# Tuning a minibinder against YbeY

A tyrosine on one helix of the bacterial endoribonuclease YbeY marks this site, which continues across neighbouring strands and loops. The binder is a 70-residue helical protein.

Target sequence: MKIWIRNRQKHIPLNLRKIRKAAQRILTELGLLEAELSLLFVDDLQIQALNRRYLHRDKPTNVLAFPMRKGEFSTLHVQLLGDLVISVETAKRQSNRFGLDEMGMIILLMVHGVLHLIGYEHEGIKKGAQEMAIKQKELFKRVKSVLEQI

Starting binder: MPKFSKSEKRAVFKEARRVFNKFEERLEPHEGAALAIFLLMFPDDPAKASNARILKIYKLLQKIEARLGQ

All structures and outcomes here are computed by a prediction model, and none is measured. Each round makes substitutions in the reference, the best binder so far.

## Round 1

What does Ala33Glu/Lys59Tyr do to the starting binder?

Predicted binding drops sharply. Ala33, on the binder's second helix, rests against target Tyr54 and Phe66. Glutamate keeps these neighbours and adds target Leu55, placing a charge in oily surroundings, a likely cost. Tyr59 makes a new hydrogen bond to target Glu72, but the two effects cannot be separated.

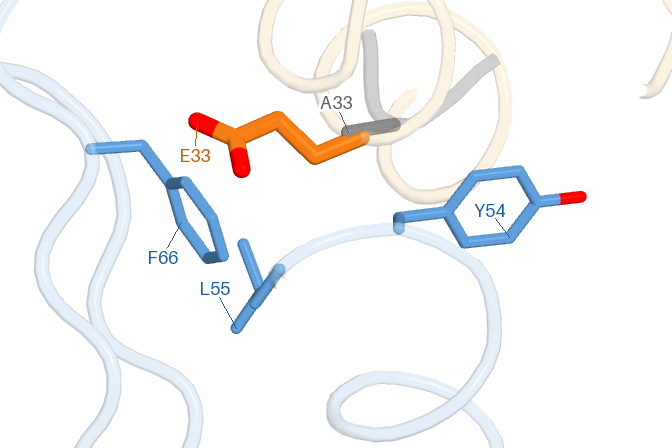
Ala33Glu near target Tyr54, Leu55 and Phe66, with the old side chain gray, the new one orange and target residues blue. Only one of the repeated predictions is pictured each time, with dashes for its possible hydrogen bonds; the description keeps to bonds found in a majority of the models.

## Round 2

How does Ile37Asn/Ser50Trp compare?

It ranks far worse, and the model cannot place the binder with confidence. In the reference, Ile37 lies against target Phe66 and Asp83, while Ser50, in a loop, hydrogen-bonds to target Glu36. Either the lost hydrophobic surface or the added bulk could be responsible.

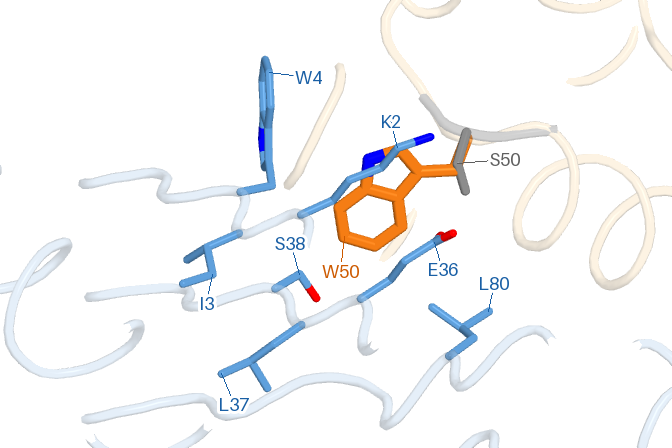
Ser50Trp with target residues including Trp4, Glu36 and Ser38.

## Round 3

What follows from Ala33Gln?

Computed binding goes down. Glutamine retains alanine's contacts with target Tyr54 and Phe66 and adds a backbone hydrogen bond involving Tyr54. Even an uncharged polar group seems to suit these rings poorly.

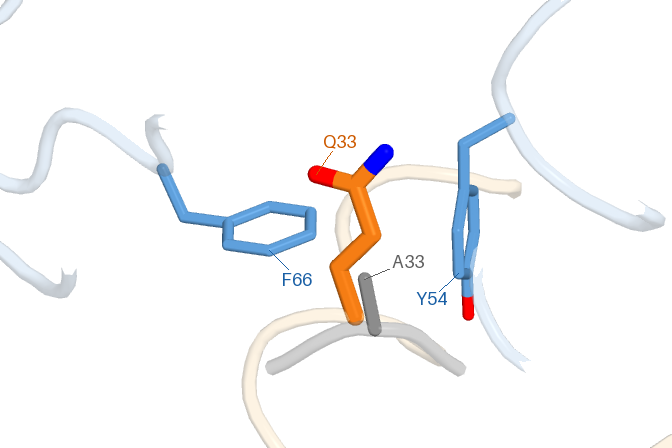
Ala33Gln beside target Tyr54 and Phe66.

## Round 4

And Ala33Leu?

Predicted binding is essentially unchanged, so the starting binder stays the reference. Leucine touches the same rings and reaches target Leu50, while binder Ala36 loses touch with target Tyr54. Position 33 evidently has room, which points to polarity as the earlier problem.

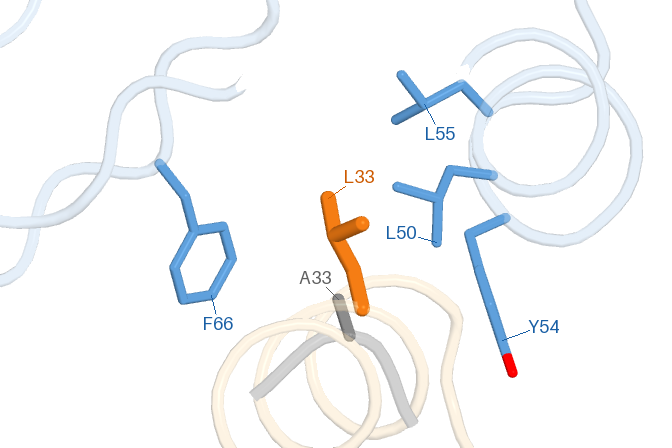
Ala33Leu among target Leu50, Tyr54, Leu55 and Phe66.

## Round 5

What is the effect of Lys56Tyr?

Predicted binding is improved, and this design becomes the reference. Lys56, on the binder's third helix, leans on target Met68 and Phe73. Tyrosine keeps both and extends to target Leu80; a broad ring probably covers this hydrophobic patch better than a flexible, charged chain. Elsewhere, binder Glu24 gains a hydrogen bond to target Tyr54.

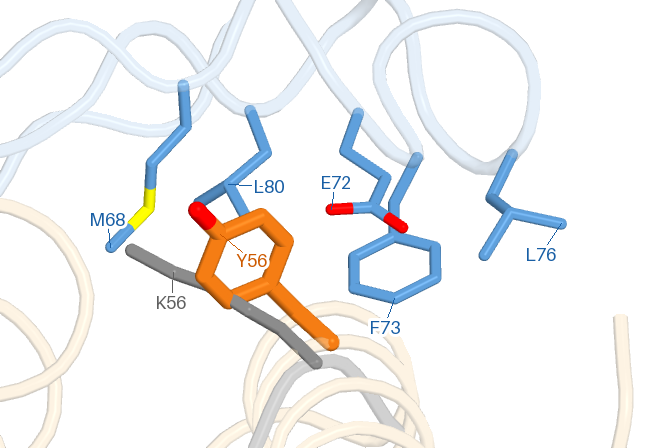
Lys56Tyr with target residues including Met68, Phe73 and Leu80.

## Round 6

How does Leu40Phe fare?

It is expected to hurt. On the second helix, either side chain meets target Arg8 and Leu40, so the ring finds no new partner. The hydrogen bond from binder Glu24 to target Tyr54 disappears, but the contacts give no clear explanation.

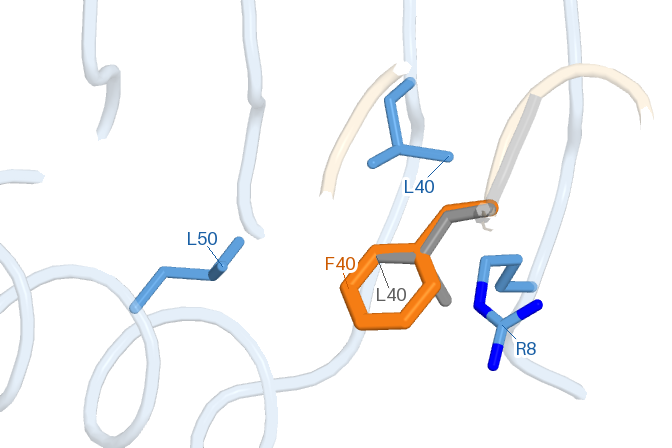
Binder Leu40Phe near target Arg8, Leu40 and Leu50.

## Round 7

What happens with Ser50Asp?

Computed binding falls steeply. Aspartate touches target Trp4 and forms a salt bridge with target Lys2, but it replaces serine's hydrogen bond to target Glu36 with a pairing of negative charges. The lost bond and the repulsion probably outweigh the gains.

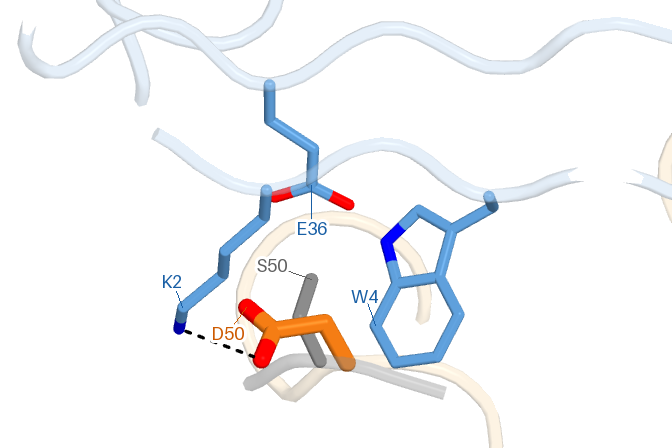
Ser50Asp beside target Lys2, Trp4 and Glu36.

## Round 8

Where does Ile37Val/Pro43Lys rank?

It ranks below the reference. Valine preserves the contacts with target Phe66 and Asp83, though with less hydrophobic surface. In the loop after the second helix, Pro43 rests on target Arg6; lysine gives that up and brings its positive charge near target Arg8. Either change could contribute.

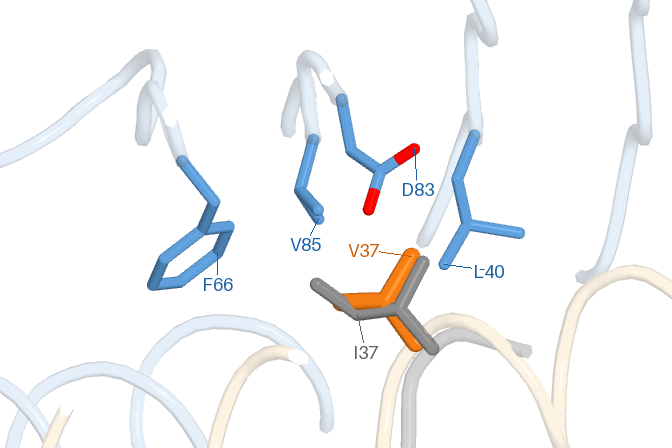
Ile37Val among target Leu40, Phe66, Asp83 and Val85.

## Round 9

What does Gly32Asp/Ala52Gly bring?

Predicted binding is greatly reduced. Where glycine only grazes target Tyr54, Asp32 hydrogen-bonds to it and pairs with target Arg53. However, binder Glu24 loses its bonds to both, and binder Pro29 leaves Tyr54, so the new contacts may merely displace old ones. Gly52 gives up most of alanine's contact with target His77 and may also loosen the third helix.

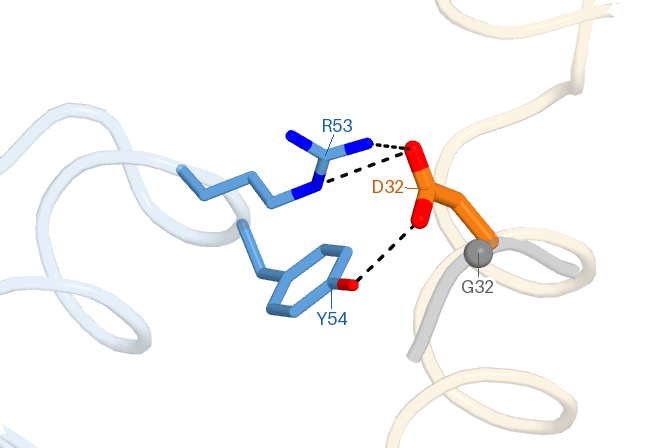
Gly32Asp next to target Arg53 and Tyr54.

## Round 10

What comes of Ile37Tyr/Met41Thr?

The design ranks much worse, with no reliable bound arrangement. In the reference, Ile37 meets target Phe66 and Asp83, and Met41 stretches over target Trp4, Arg6 and Leu40. Tyrosine may crowd the first spot, or short, branched threonine may underfill the second.

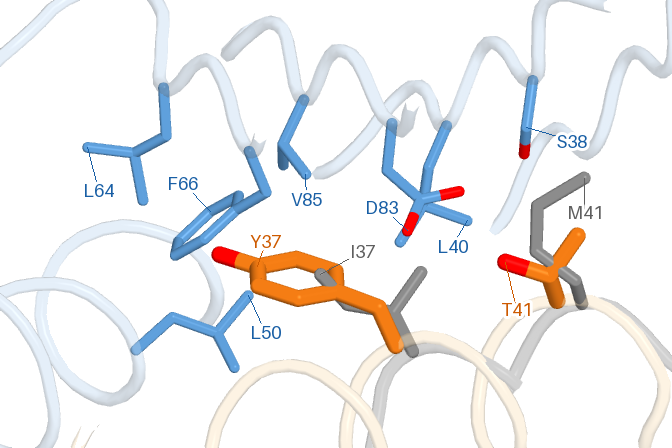
Ile37Tyr/Met41Thr with target residues including Ser38, Leu40, Phe66 and Asp83.

## Round 11

What does Ala33Glu do alone?

It is expected to hurt badly. Glutamate still sits against target Tyr54 and Phe66, but binder Glu24 and Pro29 lose their contacts with Tyr54. With leucine tolerated and glutamine less harmful, the likely cost is shielding a charge from water. This substitution could be enough to explain round 1.

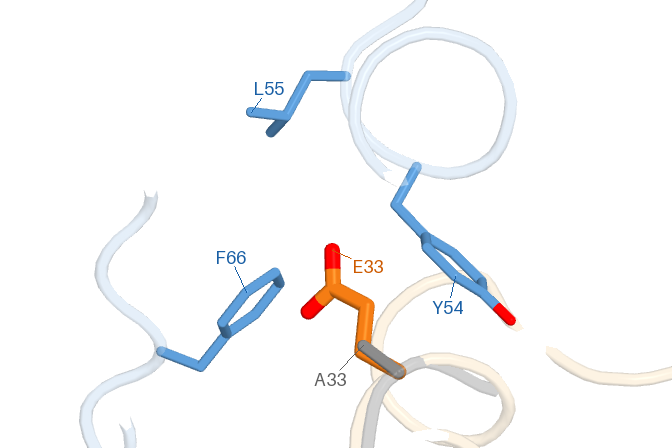
Ala33Glu against target Tyr54, Leu55 and Phe66.

## Round 12

How does the complex respond to Glu24Ala?

Computed binding holds about level, and the reference stays. Glu24, on the first helix, forms a salt bridge with target Arg53 and a hydrogen bond to target Tyr54; alanine only brushes Arg53. These bonds appear dispensable, so their loss is a weak explanation for earlier declines.

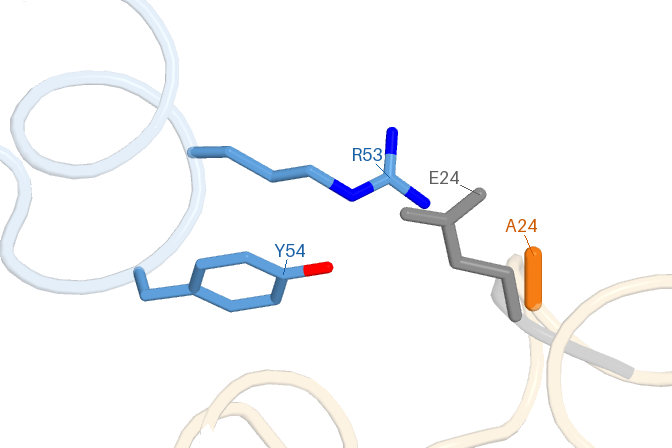
Glu24Ala near target Arg53 and Tyr54.

## Round 13

What about Ser50Arg?

Predicted binding is reduced. Arginine lies against target Lys2 and Glu36, yet neither keeps serine's hydrogen bond nor forms a salt bridge. Together with aspartate's result, this suggests that a small, well-placed hydroxyl suits the spot better than either charge.

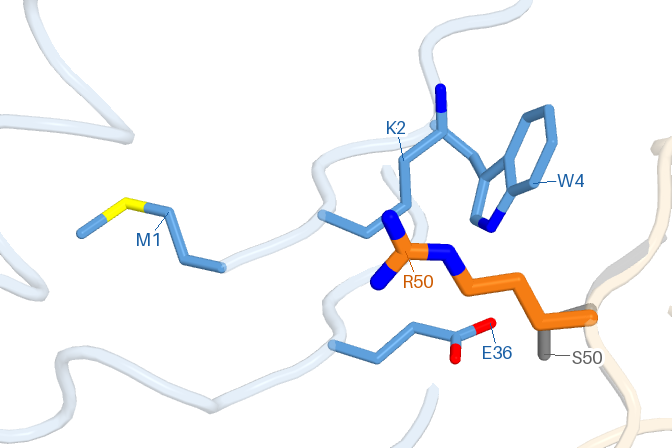
Ser50Arg with target Met1, Lys2, Trp4 and Glu36.

## Round 14

How does Pro43Lys/Tyr56Pro perform?

It ranks worse. Lys43 again trades contact with target Arg6 for a place beside the like charge of Arg8. Pro56 keeps target Met68 and Phe73 but swaps Leu80 for Leu76 and Val78, and proline tends to distort helices. Neither substitution is isolated.

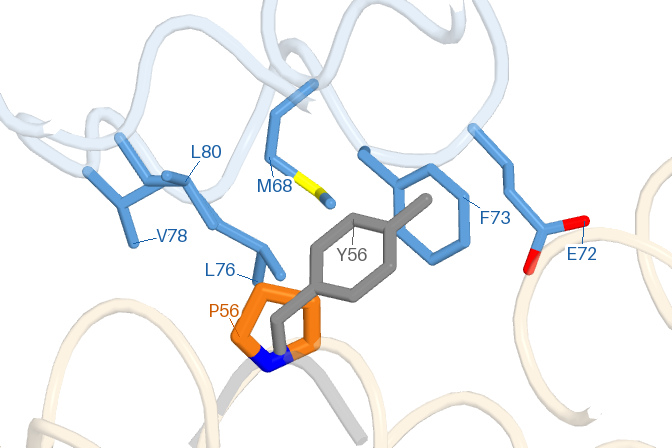
Tyr56Pro with target residues including Met68, Phe73, Leu76 and Val78.

## Round 15

What does Pro29Asp change?

Computed binding goes up, making this the new reference. Proline, early in the second helix, touches target Tyr54. Aspartate keeps that contact and hydrogen-bonds to target His56, a plausible source of the gain. Unlike the acid at position 33, it finds a polar partner.

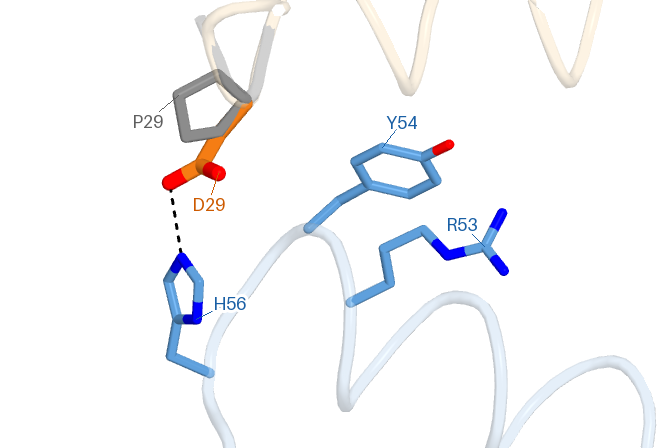
Pro29Asp beside target Arg53, Tyr54 and His56.

## Round 16

What is the result of Arg53Lys in the binder?

Predicted binding barely moves, and arginine stays. From the third helix, it forms a salt bridge with target Asp83, hydrogen-bonds to target Ser38 and touches target Met68. Lysine keeps only the salt bridge, suggesting that the positive charge is what matters most here.

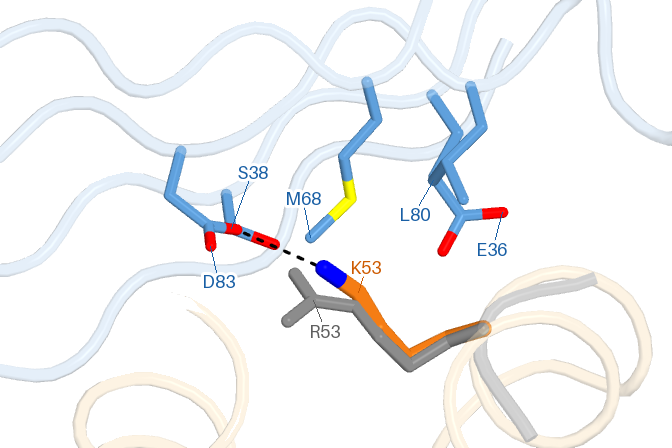
Binder Arg53Lys with target residues including Ser38, Met68 and Asp83.

## Round 17

Where does Ala36Lys/Leu55Asn land?

It ranks better and becomes the reference. Lys36, like alanine, rests on target Tyr54. On the third helix, Leu55 hardly reaches target Leu76, whereas Asn55 lies against target His77 and hydrogen-bonds to it. Binder Met1 and Ala52 also gain contact with His77. The new bond may help, but the credit belongs to the pair.

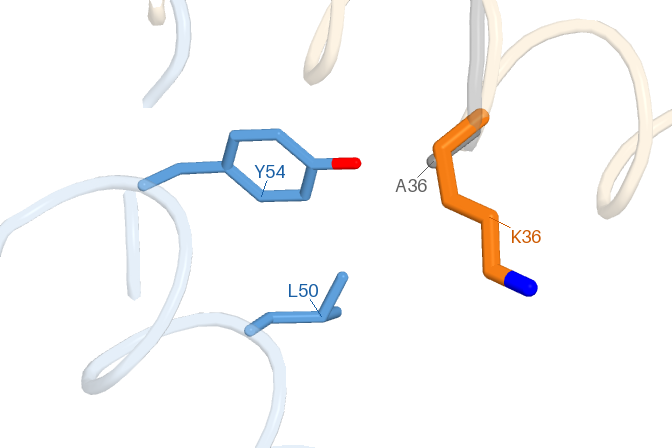
Ala36Lys near target Leu50 and Tyr54.

## The best design and what the target favors

The best design carries Pro29Asp/Ala36Lys/Leu55Asn/Lys56Tyr and ranks far better than the start, with a confidently predicted interface.

Final binder: MPKFSKSEKRAVFKEARRVFNKFEERLEDHEGAALKIFLLMFPDDPAKASNARINYIYKLLQKIEARLGQ

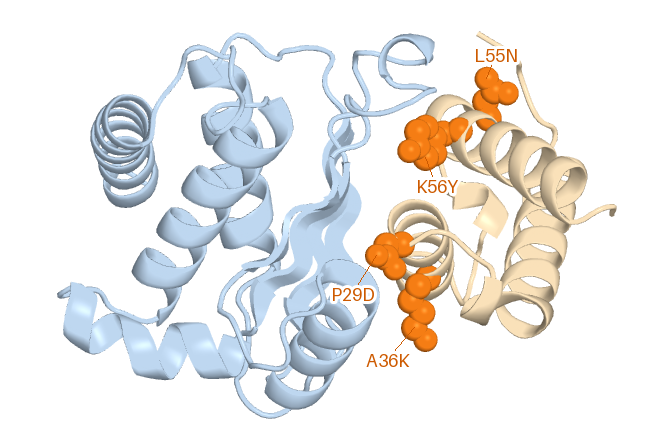
The final complex, with the target pale blue, the binder pale orange and side chains that differ from the start as orange spheres.

The predictions favor a nonpolar centre: alanine or leucine at binder position 33 against target Tyr54 and Phe66, leucine over phenylalanine at 40, and tyrosine at 56 covering target Met68, Phe73 and Leu80. Binder Ile37, Met41 and Pro43 look worth keeping, though they are changed only in pairs.

Polar side chains are favored where they have a matching partner: binder Asp29 with target His56, Ser50 with target Glu36, and arginine or lysine at 53 with target Asp83. Binder Asn55, facing target His77, is supported only together with Lys36.

The predictions argue against glutamate or glutamine at 33, either charge at 50 and, less certainly, lysine near target Arg8. An extra hydrogen bond or salt bridge is not enough in itself, since several lower-ranking designs gain one.